A helical minibinder against a ParB N-terminal domain

A binder for this site on the ParB N-terminal domain-containing protein of Kiloniella litopenaei faced a mixed surface. Leucine, methionine and alanine side chains lay among charged residues and exposed backbone, so nonpolar surface had to be covered without leaving polar groups stranded. All structures, and all gains, losses and ties in binding, were computed rather than measured.

Target sequence: MKISKSSGKLFPIKKMLIKLLGIDRFGRKKVLKVHTLNIDEIYVPAGRRKELDPEKLKLTADKIMEETEQNPISVRQGKGRYVLLRGVHRLEARKALGETTIKGHILQAKQR

Starting binder, 67 residues: SRRRREFIRALREALEAIERASSREELQREARELRSAMERLGANPEETKAYKRVLKAFLIAYYAASQ

Modelled complex:
Amino acid sequence: MKISKSSGKLFPIKKMLIKLLGIDRFGRKKVLKVHTLNIDEIYVPAGRRKELDPEKLKLTADKIMEETEQNPISVRQGKGRYVLLRGVHRLEARKALGETTIKGHILQAKQR
Amino acid sequence: SRRRREFIRALREALEAIERASSREELQREARELRSAMERLGANPEETKAYKRVLKAFLIAYYAASQ
Repeated sequence: MKISKSSGKLFPIKKMLIKLLGIDRFGRKKVLKVHTLNIDEIYVPAGRRKELDPEKLKLTADKIMEETEQNPISVRQGKGRYVLLRGVHRLEARKALGETTIKGHILQAKQR
Repeated sequence: SRRRREFIRALREALEAIERASSREELQREARELRSAMERLGANPEETKAYKRVLKAFLIAYYAASQ
């Protein structure tokens, strides 16, 4: 009936729970650490800044509460500052709301 | 309950601040104050939904401000 609420439905959505839990889908056990980053230390490249879309900024508020720890931004270490790789709308929305920190993954700049 | 009354008051004050704000800086300050209150008070799922709606109003006002 309701695919909506509880657990224990069937058919496409659940039947295979597993499915469900994509137990098999998990191949990747890469768990990235989540850091609390100071927004003032994050540089936003011009290319990322051009990706800003006013309508997405309006929608991001709904996600701020839901994805804060589940969908961190991605940065890499730069010279004295982090460089934003992914998450420009979330970063800008938090700035607009007066926040000073944001959750993020620090990705490695291999090669060196 | 007292906590619930404080929660409602915090949301009301935030909405009033949005109507009165005259700058993006003022909007940011008020949003920070609301967040601080929410962290202190906690919110159940219904209250969290209301809080998110107020956050959206802050963002809309912030980007509508011509400064």

The binder's second helix brought Gln28, Ala31, Arg32 and Arg35 against target residues 94 to 99. Its third helix, from Tyr51 to Tyr63, lay across target Leu57, Ala61, Met65, Ala96 and Leu97. Each round made substitutions in the best binder so far, the parent sequence, and was judged against it.

The first round concerned p.Gln28Glu + p.Glu33Arg, and predicted binding worsened. Binder Gln28 had hydrogen-bonded to the backbone of target Lys95, while Glu33 had no steady contact. The variant could not be placed reliably. Glutamate lacks glutamine's amide donor, a possible cause, although the two substitutions were not separated.

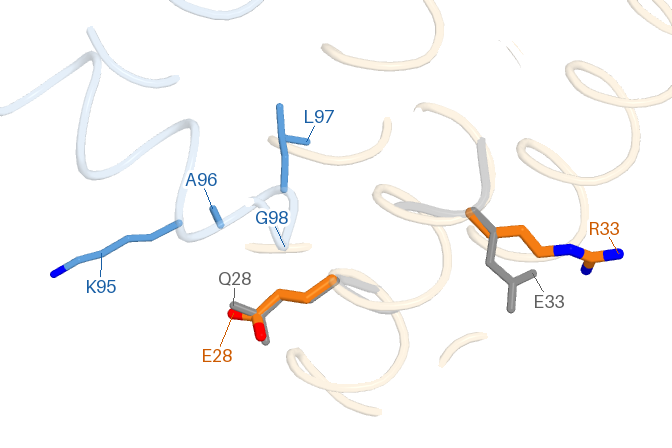
The p.Gln28Glu + p.Glu33Arg variant laid onto the parent's pose near target Lys95 to Gly98, with old side chains gray, new ones orange and target residues blue. Each close-up shows one of several predicted models, with close polar atoms joined by dashes; the description keeps to bonds found in a majority of the models.

The pair p.Leu59Val + p.Ser66Gly seemed to enhance predicted affinity greatly, and became the parent sequence. Binder Val59 kept leucine's contacts with target Ala61, Ala93 and Leu97 and added Leu57; position 66 had no steady contact before or after. Binder Arg35 exchanged its salt bridge to target Glu99 for a hydrogen bond to the Leu97 backbone, and binder Tyr63 moved from target Ala96 to Pro54. The shorter valine may have seated the helix better, but a contribution from glycine could not be excluded.

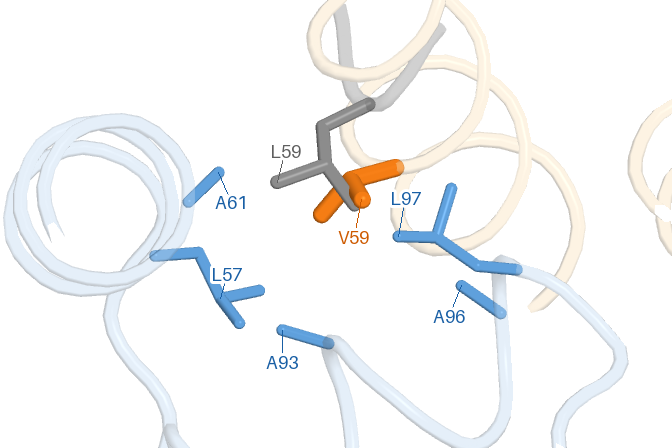
Binder p.Leu59Val among target Leu57, Ala61, Ala93, Ala96 and Leu97.

With p.Lys52Asp + p.Leu55Gly, modelled binding went down steeply, and no dependable pose emerged. Both original residues had rested on target Met65, and Leu55 also on target Leu97. Glycine removed a nonpolar side chain and favors helices poorly, while aspartate brought negative charge toward target Glu66 and Glu67. Either could have been costly.

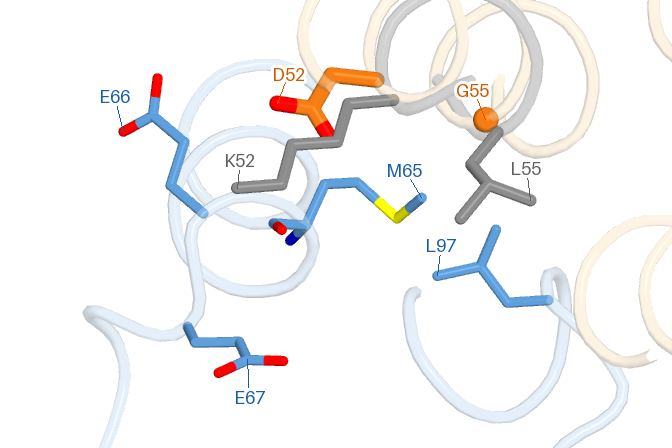
Binder p.Lys52Asp + p.Leu55Gly near target Met65, Glu66, Glu67 and Leu97.

All told, the p.Phe58Glu + p.Tyr62Phe variant was predicted to bind far more weakly, its placement uncertain. Binder Phe58 had only grazed target Leu97, and Tyr62 had lain against target Ala96. A charge in place of Phe58 may have disturbed the binder's own packing, though the missing tyrosine hydroxyl could also have mattered.

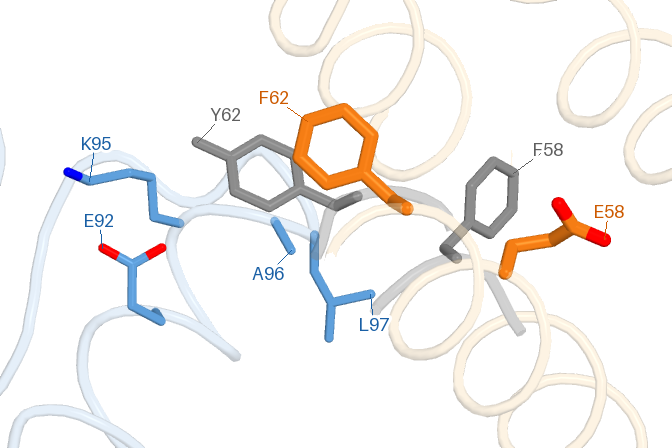
The p.Phe58Glu + p.Tyr62Phe variant laid onto the parent's pose beside target Glu92, Lys95, Ala96 and Leu97.

Next came p.Lys56Glu, and predicted binding held, so the parent sequence was kept. Binder Lys56 had touched target Ala61 and formed a salt bridge with Asp62. Glutamate lay against target Lys58 and Asp62, uncomfortably near the latter's like charge. Binder Arg35 regained its bridge to target Glu99, while a few packing contacts lapsed. These effects may have cancelled, or the original bridge may have been worth little.

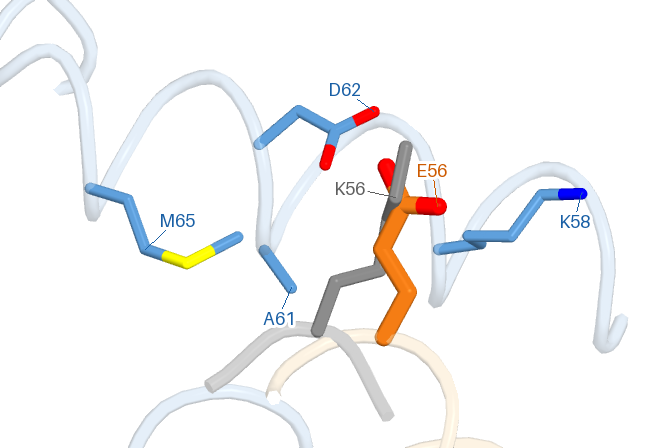
Binder p.Lys56Glu beside target Lys58, Ala61, Asp62 and Met65.

The pair p.Arg32Lys + p.Leu55Gln appeared to diminish computed affinity severely, leaving no trustworthy model of the complex. Binder Arg32 had touched target Gly98 and hydrogen-bonded to its backbone; lysine retained the charge but not the broad guanidinium donor. Glutamine put a polar amide where leucine had covered target Met65 and Leu97. Blame could not be divided between them.

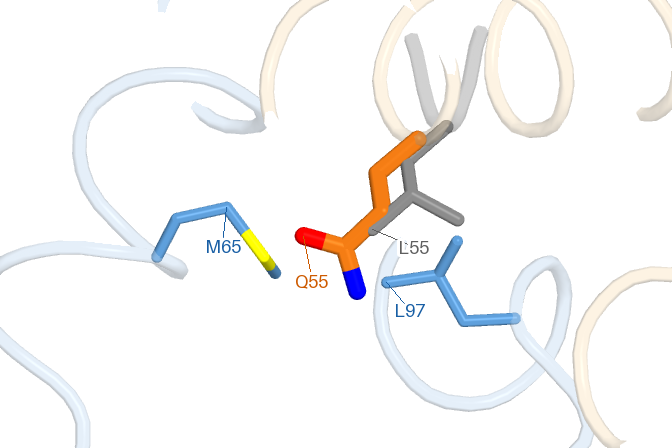
Binder p.Leu55Gln beside target Met65 and Leu97.

What happened with p.Leu55Asn alone was that predicted binding fell. Asparagine still touched target Met65 and Leu97, so the partners were unchanged. Presumably an amide gave up water there without gaining hydrogen bonds in return. Reaching a nonpolar patch was apparently not enough without matching its chemistry.

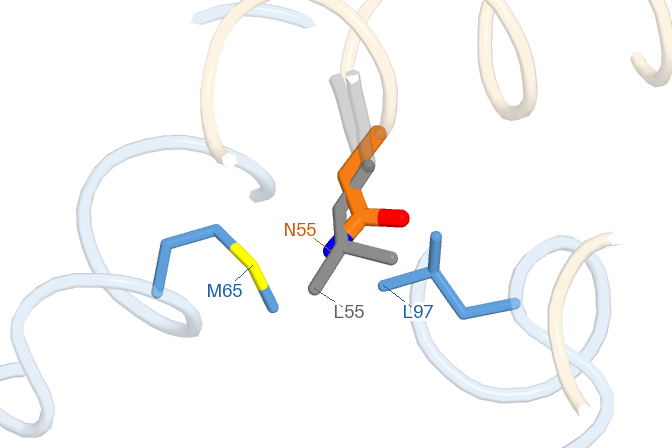
Binder p.Leu55Asn beside target Met65 and Leu97.

Overall, the p.Leu27Ala + p.Val59Leu variant bound much more weakly in the prediction and found no secure pose. Binder Leu27 had only brushed target Ala96, whereas Val59 had nestled among target Leu57, Ala61, Ala93 and Leu97. The starting binder had accommodated Leu59, so its return seemed an incomplete explanation; shortening Leu27 may have loosened the binder's helices.

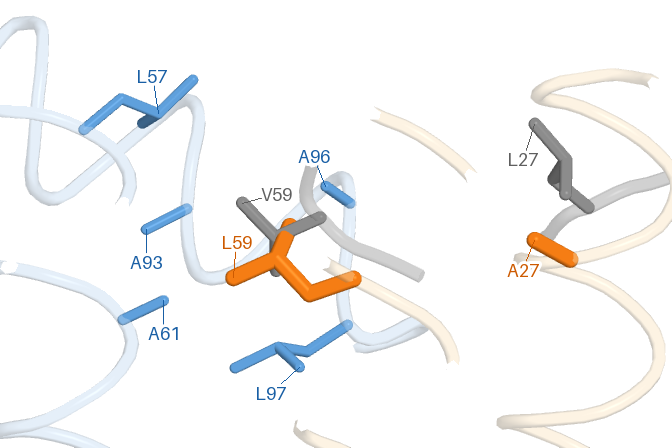
Binder p.Leu27Ala + p.Val59Leu near target Leu57, Ala61, Ala93, Ala96 and Leu97.

The following round examined p.Ala31Lys + p.Lys52Met, and predicted binding worsened sharply. Binder Ala31 had sat against target Leu97, and Lys52 against target Met65. No reliable complex was obtained. A long, charged lysine plausibly fitted poorly in a methyl group's space, but the methionine was not tested separately.

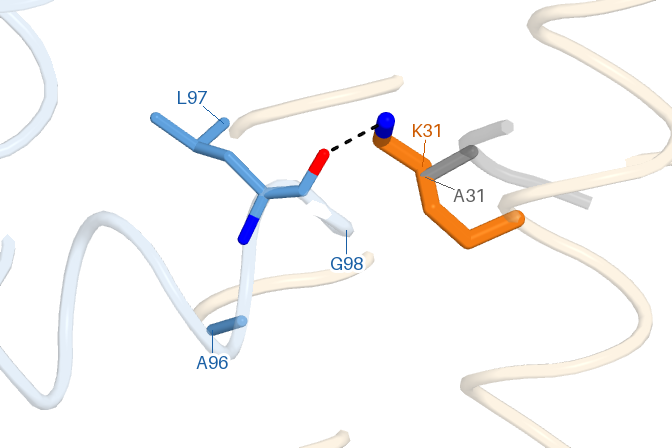
Binder p.Ala31Lys beside target Ala96, Leu97 and Gly98.

The pair p.Ala31Gly + p.Tyr63Phe seemed to reduce modelled affinity greatly, again without a credible pose. Glycine removed the methyl that had met target Leu97 and may have destabilized the helix. Phenylalanine kept the ring that had lain on target Pro54 and Leu57 but lacked the hydroxyl. The earlier contacts did not reveal which mattered.

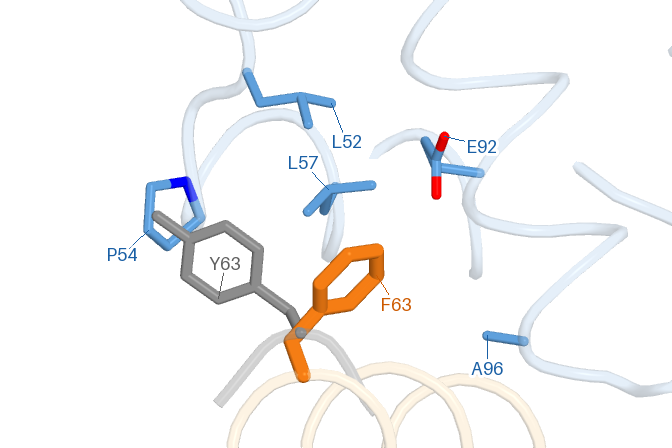
Binder p.Tyr63Phe near target Leu52, Pro54, Leu57, Glu92 and Ala96.

Under p.Leu27Phe + p.Lys52Val, expected binding dropped a long way, and the pose was unresolved. A bulky ring replaced a leucine that scarcely reached target Ala96, and a short, branched valine replaced the lysine on target Met65. Crowding within the binder or lost reach was conceivable, but neither was demonstrated.

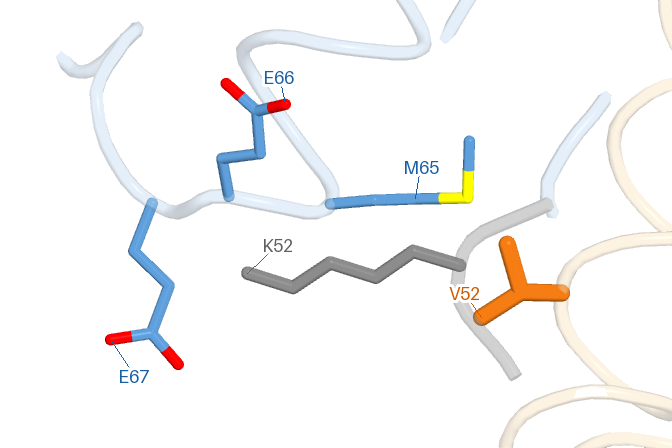
Binder p.Lys52Val near target Met65, Glu66 and Glu67.

On balance, the p.Arg35Leu + p.Tyr63Phe variant was computed to bind far more weakly, with no well-defined placement. Leucine's side chain could not replace the hydrogen bond from binder Arg35 to the target Leu97 backbone. Phe63, replacing the tyrosine on target Pro54 and Leu57, had now appeared in two poor variants, though never alone.

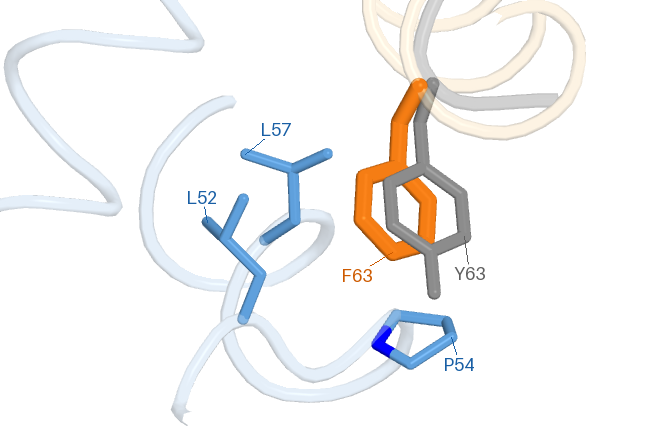
Binder p.Tyr63Phe beside target Leu52, Pro54 and Leu57.

Another round took up p.Leu27Met + p.Tyr63Met, and predicted binding deteriorated markedly. Binder Met63 preserved the contacts with target Pro54 and Leu57, while Met27 lost leucine's faint contact with target Ala96. These small differences did not explain so large a loss.

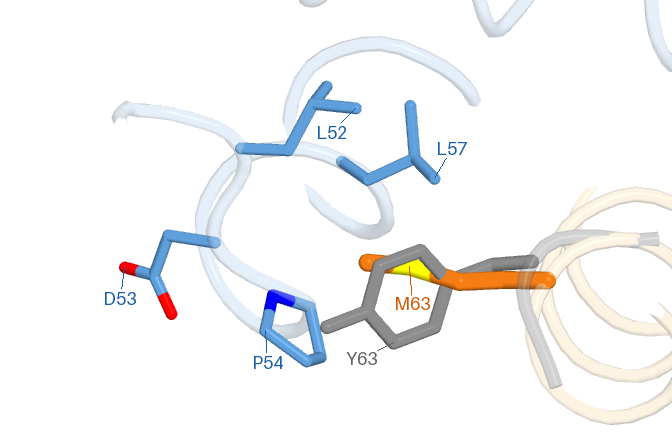
Binder p.Tyr63Met near target Leu52, Asp53, Pro54 and Leu57.

The single substitution p.Tyr63Ile appeared to enhance computed affinity greatly and gave the new parent sequence. Isoleucine retained target Pro54 and Leu57 and added Lys58 as the pose shifted. Binder Arg24 and Arg32 gained salt bridges to target Glu92 and Asp40, respectively. Binder Gln28 traded its hydrogen bond to target Lys95 for packing and left Gly98, and binder Ala31 left target Leu97. A compact, branched side chain probably allowed a better overall seating than the aromatic ring had.

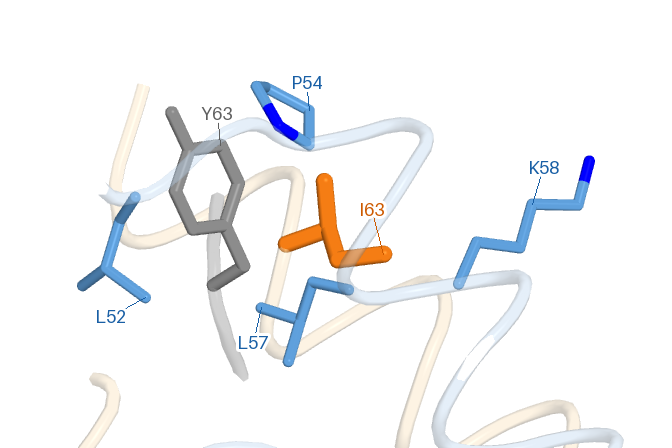
Binder p.Tyr63Ile among target Leu52, Pro54, Leu57 and Lys58.

With p.Glu33Lys + p.Ile60Asp, predicted binding went up, and both were carried forward. Binder Ile60 had had no steady partner, but Asp60 formed a salt bridge with target Lys58; position 33 remained without one. Binder Leu55 regained contact with target Met65, while the binder Arg24 and Lys56 bridges to target Glu92 and Asp62 lapsed, as did Tyr62's packing against Glu92. The new charge pair was the likeliest benefit, though it was not isolated.

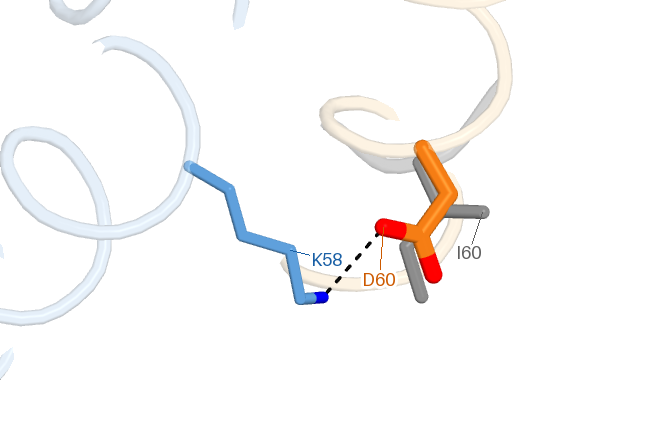
Binder p.Ile60Asp beside target Lys58.

All told, the p.Lys56Val + p.Val59Ser variant was predicted to bind much more weakly. Binder Val56 still touched target Met65. Ser59 kept target Leu97 but exchanged Ala61 for Ala96, and binder Leu55 lost its contact with that leucine. New salt bridges from binder Arg24 to target Glu92 and Lys52 to target Glu67 did not compensate. A small hydroxyl in the nonpolar center was the probable liability, although Val56 may have contributed.

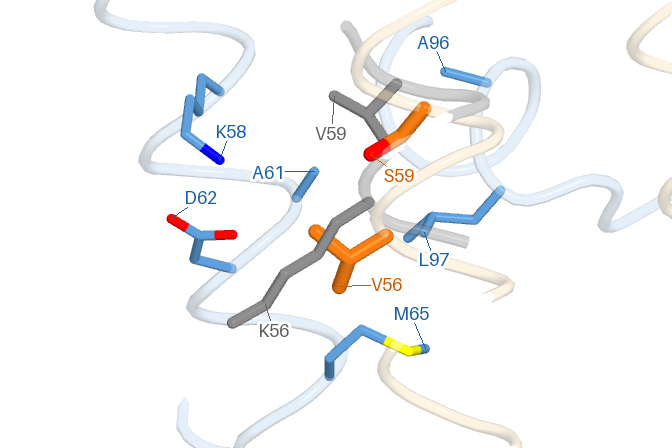
Binder p.Lys56Val + p.Val59Ser near target Lys58, Ala61, Asp62, Met65, Ala96 and Leu97.

The best design therefore carried p.Glu33Lys + p.Leu59Val + p.Ile60Asp + p.Tyr63Ile + p.Ser66Gly. It had a confidently modelled interface and was predicted to bind far better than the starting binder.

Final binder: SRRRREFIRALREALEAIERASSREELQREARKLRSAMERLGANPEETKAYKRVLKAFVDAYIAAGQ

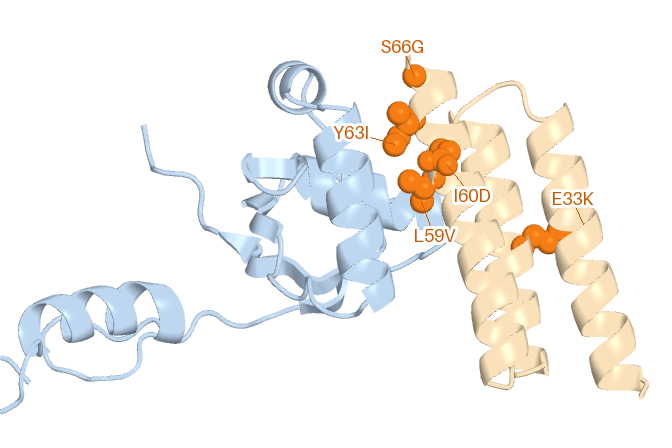
The whole final complex, with the target pale blue, the binder pale orange and side chains differing from the start as orange spheres.

The predictions favored an aliphatic strip along the binder's third helix: Leu55 on target Met65 and Leu97, Val59 on target Ala61 and Leu97, and Ile63 on target Pro54, Leu57 and Lys58. Around it they favored complementary polar groups: binder Asp60 facing target Lys58, Tyr62 hydrogen-bonding to target Glu92, Arg32 paired with target Asp40, and Arg35 engaging target Glu99 and the Leu97 backbone. Position 56 tolerated either charge in the one parent sequence where that was tested.

Single substitutions gave the firmest guidance, favoring leucine over asparagine at binder position 55 and isoleucine over tyrosine at 63. Paired substitutions argued more tentatively against polar residues at 59, a charge at 58, and replacing Leu27, Ala31 or Lys52. Above all, the predictions favored a close nonpolar fit at the center, whose loss extra salt bridges at the rim did not appear to repay.